# Reshaping a minibinder for a DUF2513 protein

The target was a bacterial DUF2513 domain-containing protein.

Target sequence: MERDFDLIRAIFKEIEAKPAGVAYTNIRAFEDYDPAAVYAHFDLLIDAGFLKGRVVRVMKGISGIHIDELTWAGYEFLHAAADDSLWRKAKETILKPGVSVTFDLLLEWLKAQLRLPLGLP

Starting binder: QESEDEEERERARRALRKAYFQAIFAYIARGNLKKALEVYREYKEEFDVKDEPRMVEMMQRVEEEYAAQ

All structures and outcomes here are computed predictions, and experiments could tell a different story.

## Round 1: F25→L

Changing F25→L in the binder's first helix was predicted to leave binding about the same. Leucine reached the same target residues as phenylalanine (W72, Y75, E76 and H79), suggesting that this helical patch needed a hydrophobic partner but not necessarily a ring. The starting design remained the baseline.

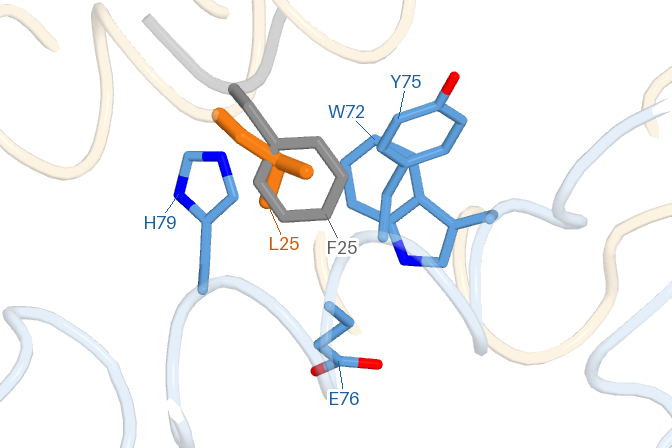
F25→L beside target W72, Y75, E76 and H79, with the old side chain gray, the new one orange and target residues blue. Here and below, any dashes link polar atoms that lie close in one sampled model; the discussion ignores those that don't recur across predictions.

## Round 2: R14→N, R17→Y, K18→H

Together, R14→N, R17→Y and K18→H were predicted to weaken binding greatly, and the model could no longer place the binder reliably. In the first helix, R14 had hydrogen-bonded to the backbone of target G21, and binder K18 to that of target E16 and K18. R17 had formed a salt bridge with target E69. Removing these long, positive side chains at once may have cost too much polar anchoring, so the baseline stayed.

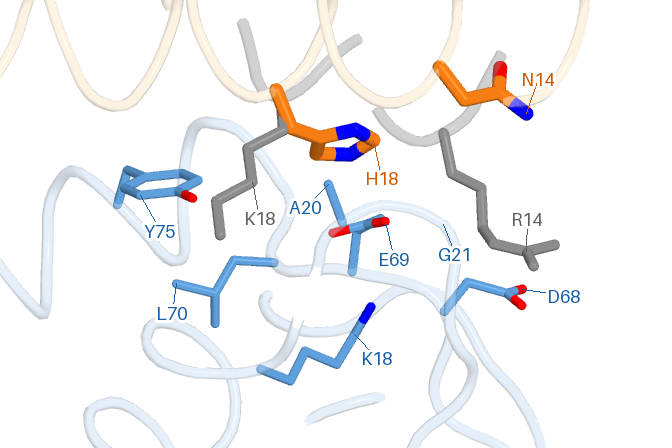
K18→H and R14→N near target K18, A20, G21, D68, E69, L70 and Y75.

## Round 3: F21→H, M58→Y, E65→A

The combination of F21→H, M58→Y and E65→A was predicted to be very harmful and was dropped. No dependable binding arrangement emerged. Binder F21 had rested against target T71, W72 and Y75, while in the third helix M58 had met target W72, E76 and L118, and E65 had met L120. A smaller, more polar histidine may have suited the aromatic patch poorly, but the mutations could not be judged separately.

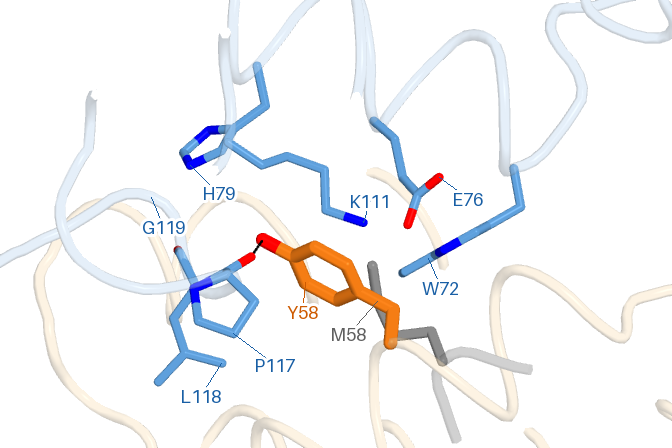
M58→Y among target W72, E76, H79, K111, P117, L118 and G119.

## Round 4: I24→R

On its own, I24→R was predicted to weaken binding sharply. Isoleucine in the first helix had lain against target W72, and with arginine the complex became too uncertain to interpret. A long, charged side chain probably fitted badly into this hydrophobic spot. The baseline kept I24.

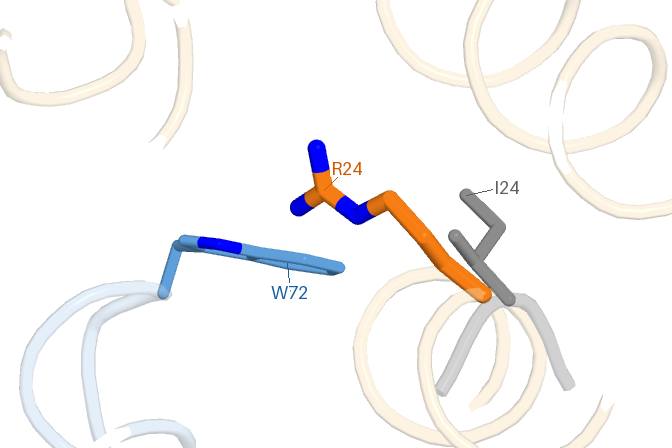
I24→R beside target W72, with the variant overlaid on the earlier design's pose.

## Round 5: R14→A, M58→Y

Pairing R14→A with M58→Y was predicted to strengthen binding, and this became the baseline. Alanine gave up the arginine's hydrogen bond to target G21 and sat against A20 instead. Tyrosine kept methionine's target partners, W72, E76 and L118, and neighboring binder M59 now reached W72 too. A broad ring may have filled this space better, though either mutation could have driven the gain. Evidently M58→Y was not harmful in every setting, despite round 3.

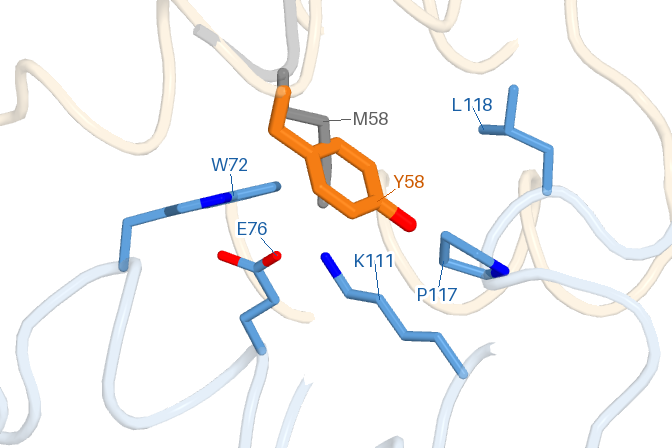
M58→Y next to target W72, E76, K111, P117 and L118.

## Round 6: F21→W, Y58→P

A large loss of binding was predicted for F21→W with Y58→P, which were not kept. Both original rings had touched target W72, and the variant found no convincing position on the target. Proline lacks the backbone NH that a helix relies on, so it may have distorted the third helix. The bulkier tryptophan could also have crowded target W72 and Y75.

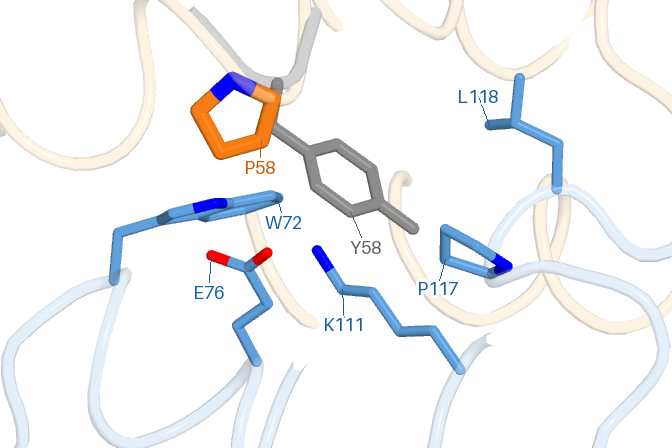
Y58→P near target W72, E76, K111, P117 and L118, with the variant overlaid on the earlier pose.

## Round 7: M55→I, E65→N

M55→I and E65→N, both in the third helix, were predicted to be harmful and were discarded. Isoleucine still touched target W72. Asparagine hydrogen-bonded to the backbone of target G119, where glutamate had only grazed L118, but binder Y58 lost touch with L118. Both new residues favor helices less than the old ones, which may have outweighed the added bond.

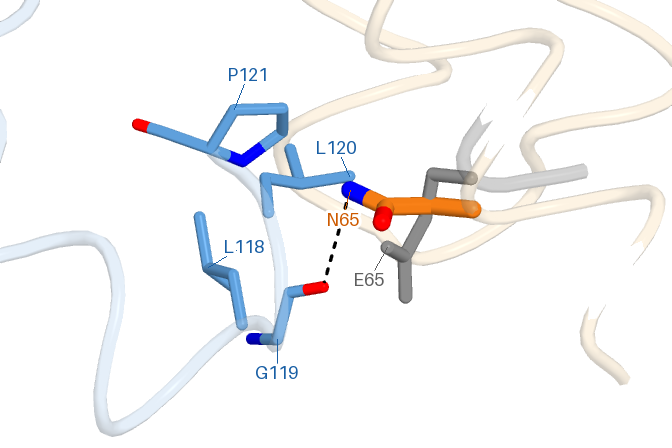
E65→N alongside target L118, G119, L120 and P121.

## Round 8: F25→M, R54→Y

With F25→M and R54→Y, binding was predicted to weaken considerably, so the baseline held. Methionine retained phenylalanine's partners. Tyrosine in the third helix still met target A73 but could not reproduce arginine's salt bridges to E76 and D104. Losing a positive charge beside these acidic residues was a plausible cause, though it was not tested alone.

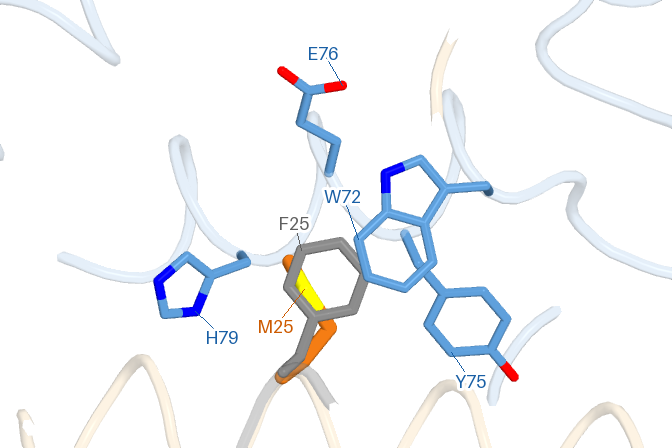
F25→M facing target W72, Y75, E76 and H79.

## Round 9: E52→Y

The loop mutation E52→Y was predicted to be harmless, with no real gain. Tyrosine lay against target T71 and W72, as glutamate had, but lacked its hydrogen bond to the W72 backbone. Extra ring surface may have compensated for that loss. The baseline retained E52.

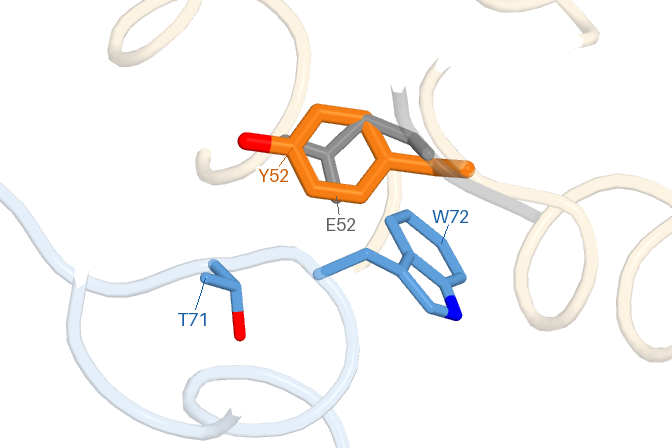
E52→Y beside target T71 and W72.

## Round 10: F21→Y

F21→Y was predicted to be helpful and entered the baseline. The ring still met target W72 and Y75, and its added hydroxyl showed no hydrogen bond. Elsewhere, binder K18 gained contact with target A20 and E69, while binder R17 and E52 lost hydrogen bonds to the target backbone. These mixed shifts did not clearly explain the gain.

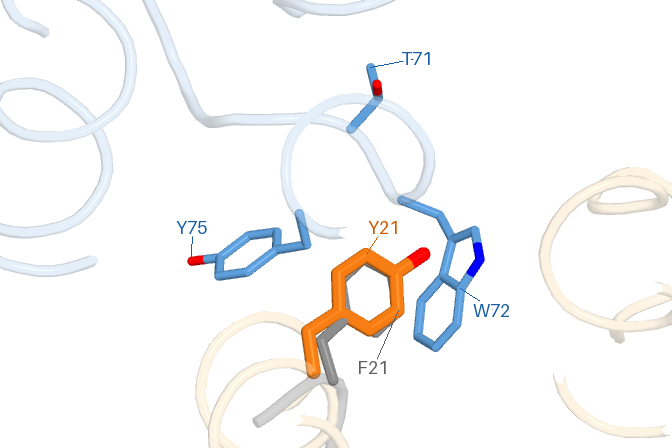
F21→Y near target T71, W72 and Y75.

## Round 11: A29→N

Introducing A29→N in the first helix was predicted to weaken binding. Alanine had only brushed target H79, whereas asparagine hydrogen-bonded to it. However, binder K18 lost its salt bridge with target E69, and the new bond may not have repaid that cost. The baseline was unchanged.

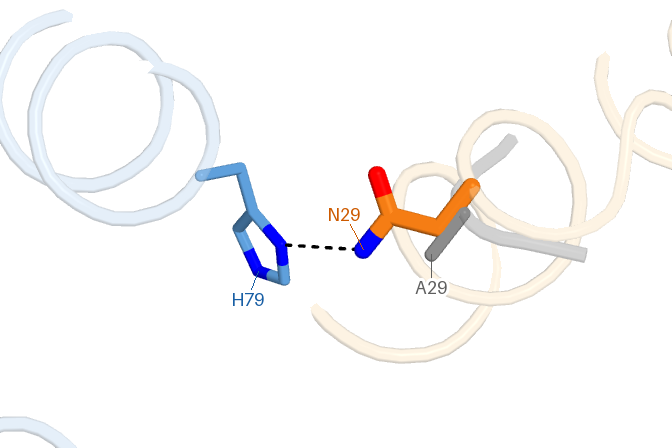
A29→N next to target H79.

## Round 12: Y21→F, F25→L, A29→G

Y21→F, F25→L and A29→G were jointly predicted to strengthen binding, making a new baseline. The restored phenylalanine stayed against target W72 and Y75. Leucine kept position 25's partners and added a backbone hydrogen bond with target H79, while glycine lightly touched H79 and L116. Binder R17 also regained its bond to the backbone of target L70.

Smaller residues at 25 and 29 may have let the helix settle more comfortably. No single mutation could take the credit: F25→L had been neutral earlier, and Y21→F reversed a predicted gain.

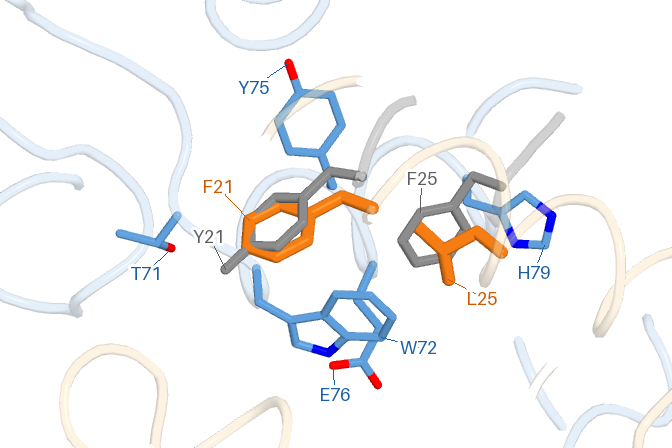
F25→L and Y21→F against target T71, W72, Y75, E76 and H79.

## Round 13: A15→V, M55→L, Q60→K

The set A15→V, M55→L and Q60→K was predicted to be severely harmful and was left behind. The model could not settle on a complex. Binder A15 had skimmed target A20, M55 had contacted W72, and Q60 had lacked a consistent partner. Branched side chains at 15 or 55 might have fitted poorly, but the old contacts singled out no cause.

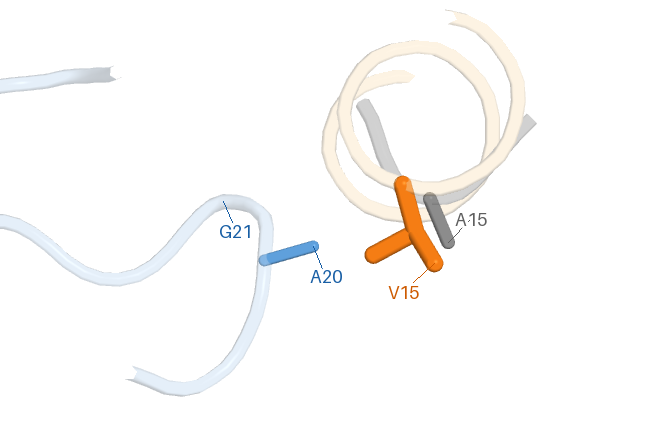
A15→V near target A20 and G21, with the variant overlaid on the earlier pose.

## Round 14: F21→Y, I24→T, R54→H

Combining F21→Y, I24→T and R54→H was predicted to weaken binding, and the baseline stood. Tyrosine and threonine both kept contact with target W72, though threonine offered less hydrophobic surface. Histidine remained beside target A73 without arginine's salt bridge to D104. Since F21→Y had previously been favorable, the other two mutations were likelier culprits.

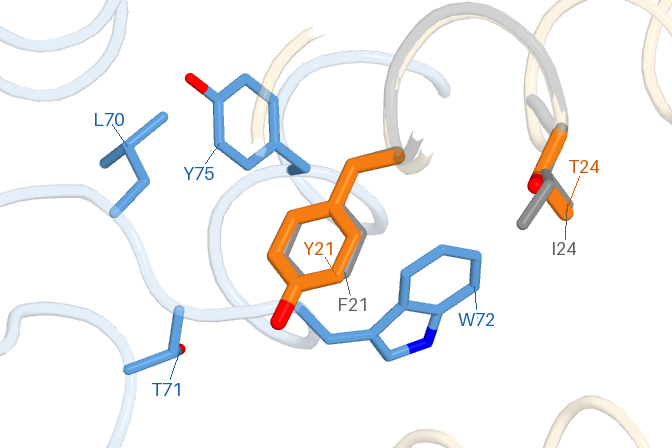
F21→Y and I24→T around target L70, T71, W72 and Y75.

## Round 15: Q22→H, Y58→E

Q22→H with Y58→E was predicted to be harmful and was not adopted. Histidine in the first helix preserved glutamine's hydrogen bond to target E16. Glutamate formed a salt bridge with target K111, but it also put a negative charge near target E76 and removed the ring beside W72. Repulsion and poorer packing may have outweighed the new pairing.

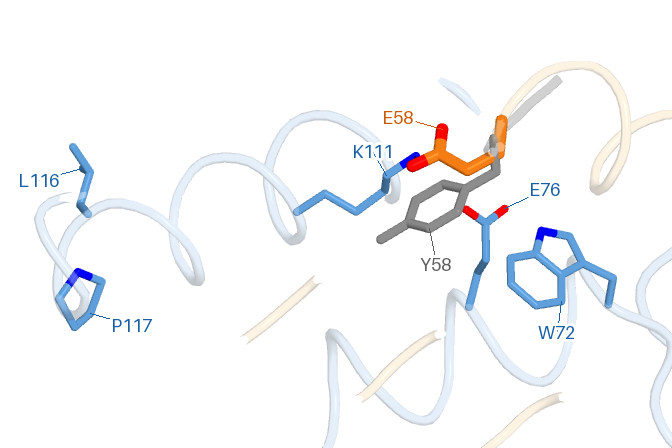
Y58→E among target W72, E76, K111, L116 and P117.

## Round 16: R11→H

Little change in binding was predicted for R11→H, early in the first helix. Histidine maintained contact with target G21 and added a hydrogen bond to its backbone. This peripheral position apparently tolerated either residue, and the baseline kept arginine.

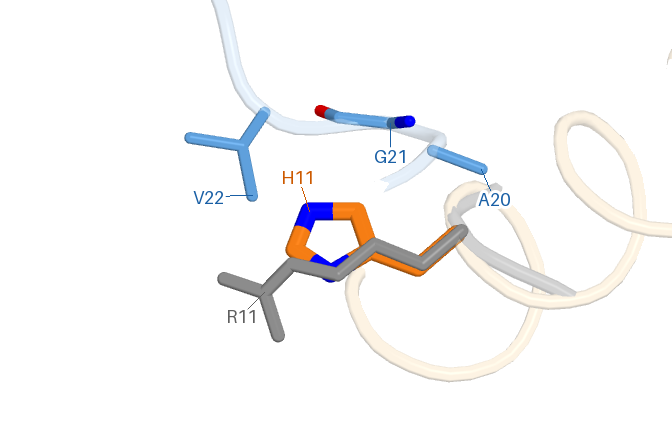
R11→H beside target A20, G21 and V22.

## Round 17: E65→Y

E65→Y was predicted to weaken binding greatly. Glutamate had made only glancing contact with target P117, and tyrosine found no lasting partner. Meanwhile, binder Y58 shifted away from target W72, E76 and K111 toward L118. A change at the edge thus seemed to disturb the center, and the baseline kept E65.

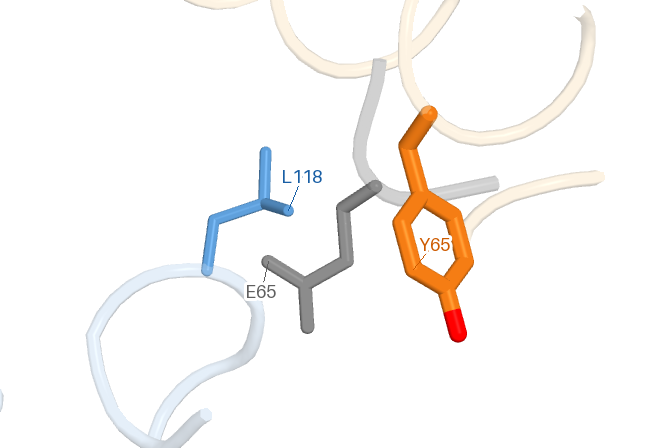
E65→Y near target L118, with the old binder overlaid on the new pose.

## What the predictions favor

The best design came from round 12 and carried R14→A, F25→L, A29→G and M58→Y. It was predicted to bind far better than the starting design, with a confidently modelled interface.

Final binder: QESEDEEERERARAALRKAYFQAILAYIGRGNLKKALEVYREYKEEFDVKDEPRMVEYMQRVEEEYAAQ

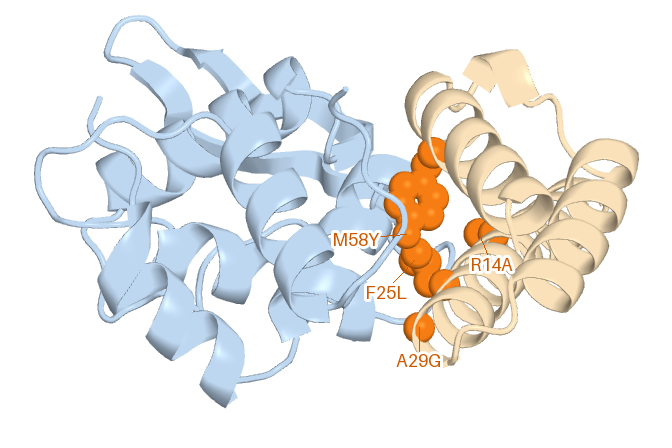
The final complex, with the target pale blue, the binder pale orange and side chains that differ from the start as orange spheres.

The predictions favor a largely hydrophobic cradle around target W72, built from binder positions 21, 24, 25, 55, 58 and 59. That means phenylalanine or tyrosine at 21, isoleucine at 24, leucine or phenylalanine at 25, and methionine at 55 and 59. Tyrosine at 58 and small residues at 14 and 29 also featured, though each arrived alongside other mutations.

Around this core, the predictions favor keeping R54 opposite target D104, along with binder R17, K18 and Q22 for hydrogen bonds to target L70 and E16. Positions 11 and 52 appear more forgiving.

They argue against arginine at 24, asparagine at 29 and tyrosine at 65. From combined mutations, they also caution against proline or glutamate at 58 and against replacing R54. Above all, they favor preserving the fit around target W72, since an extra hydrogen bond at the rim was no guarantee of stronger predicted binding.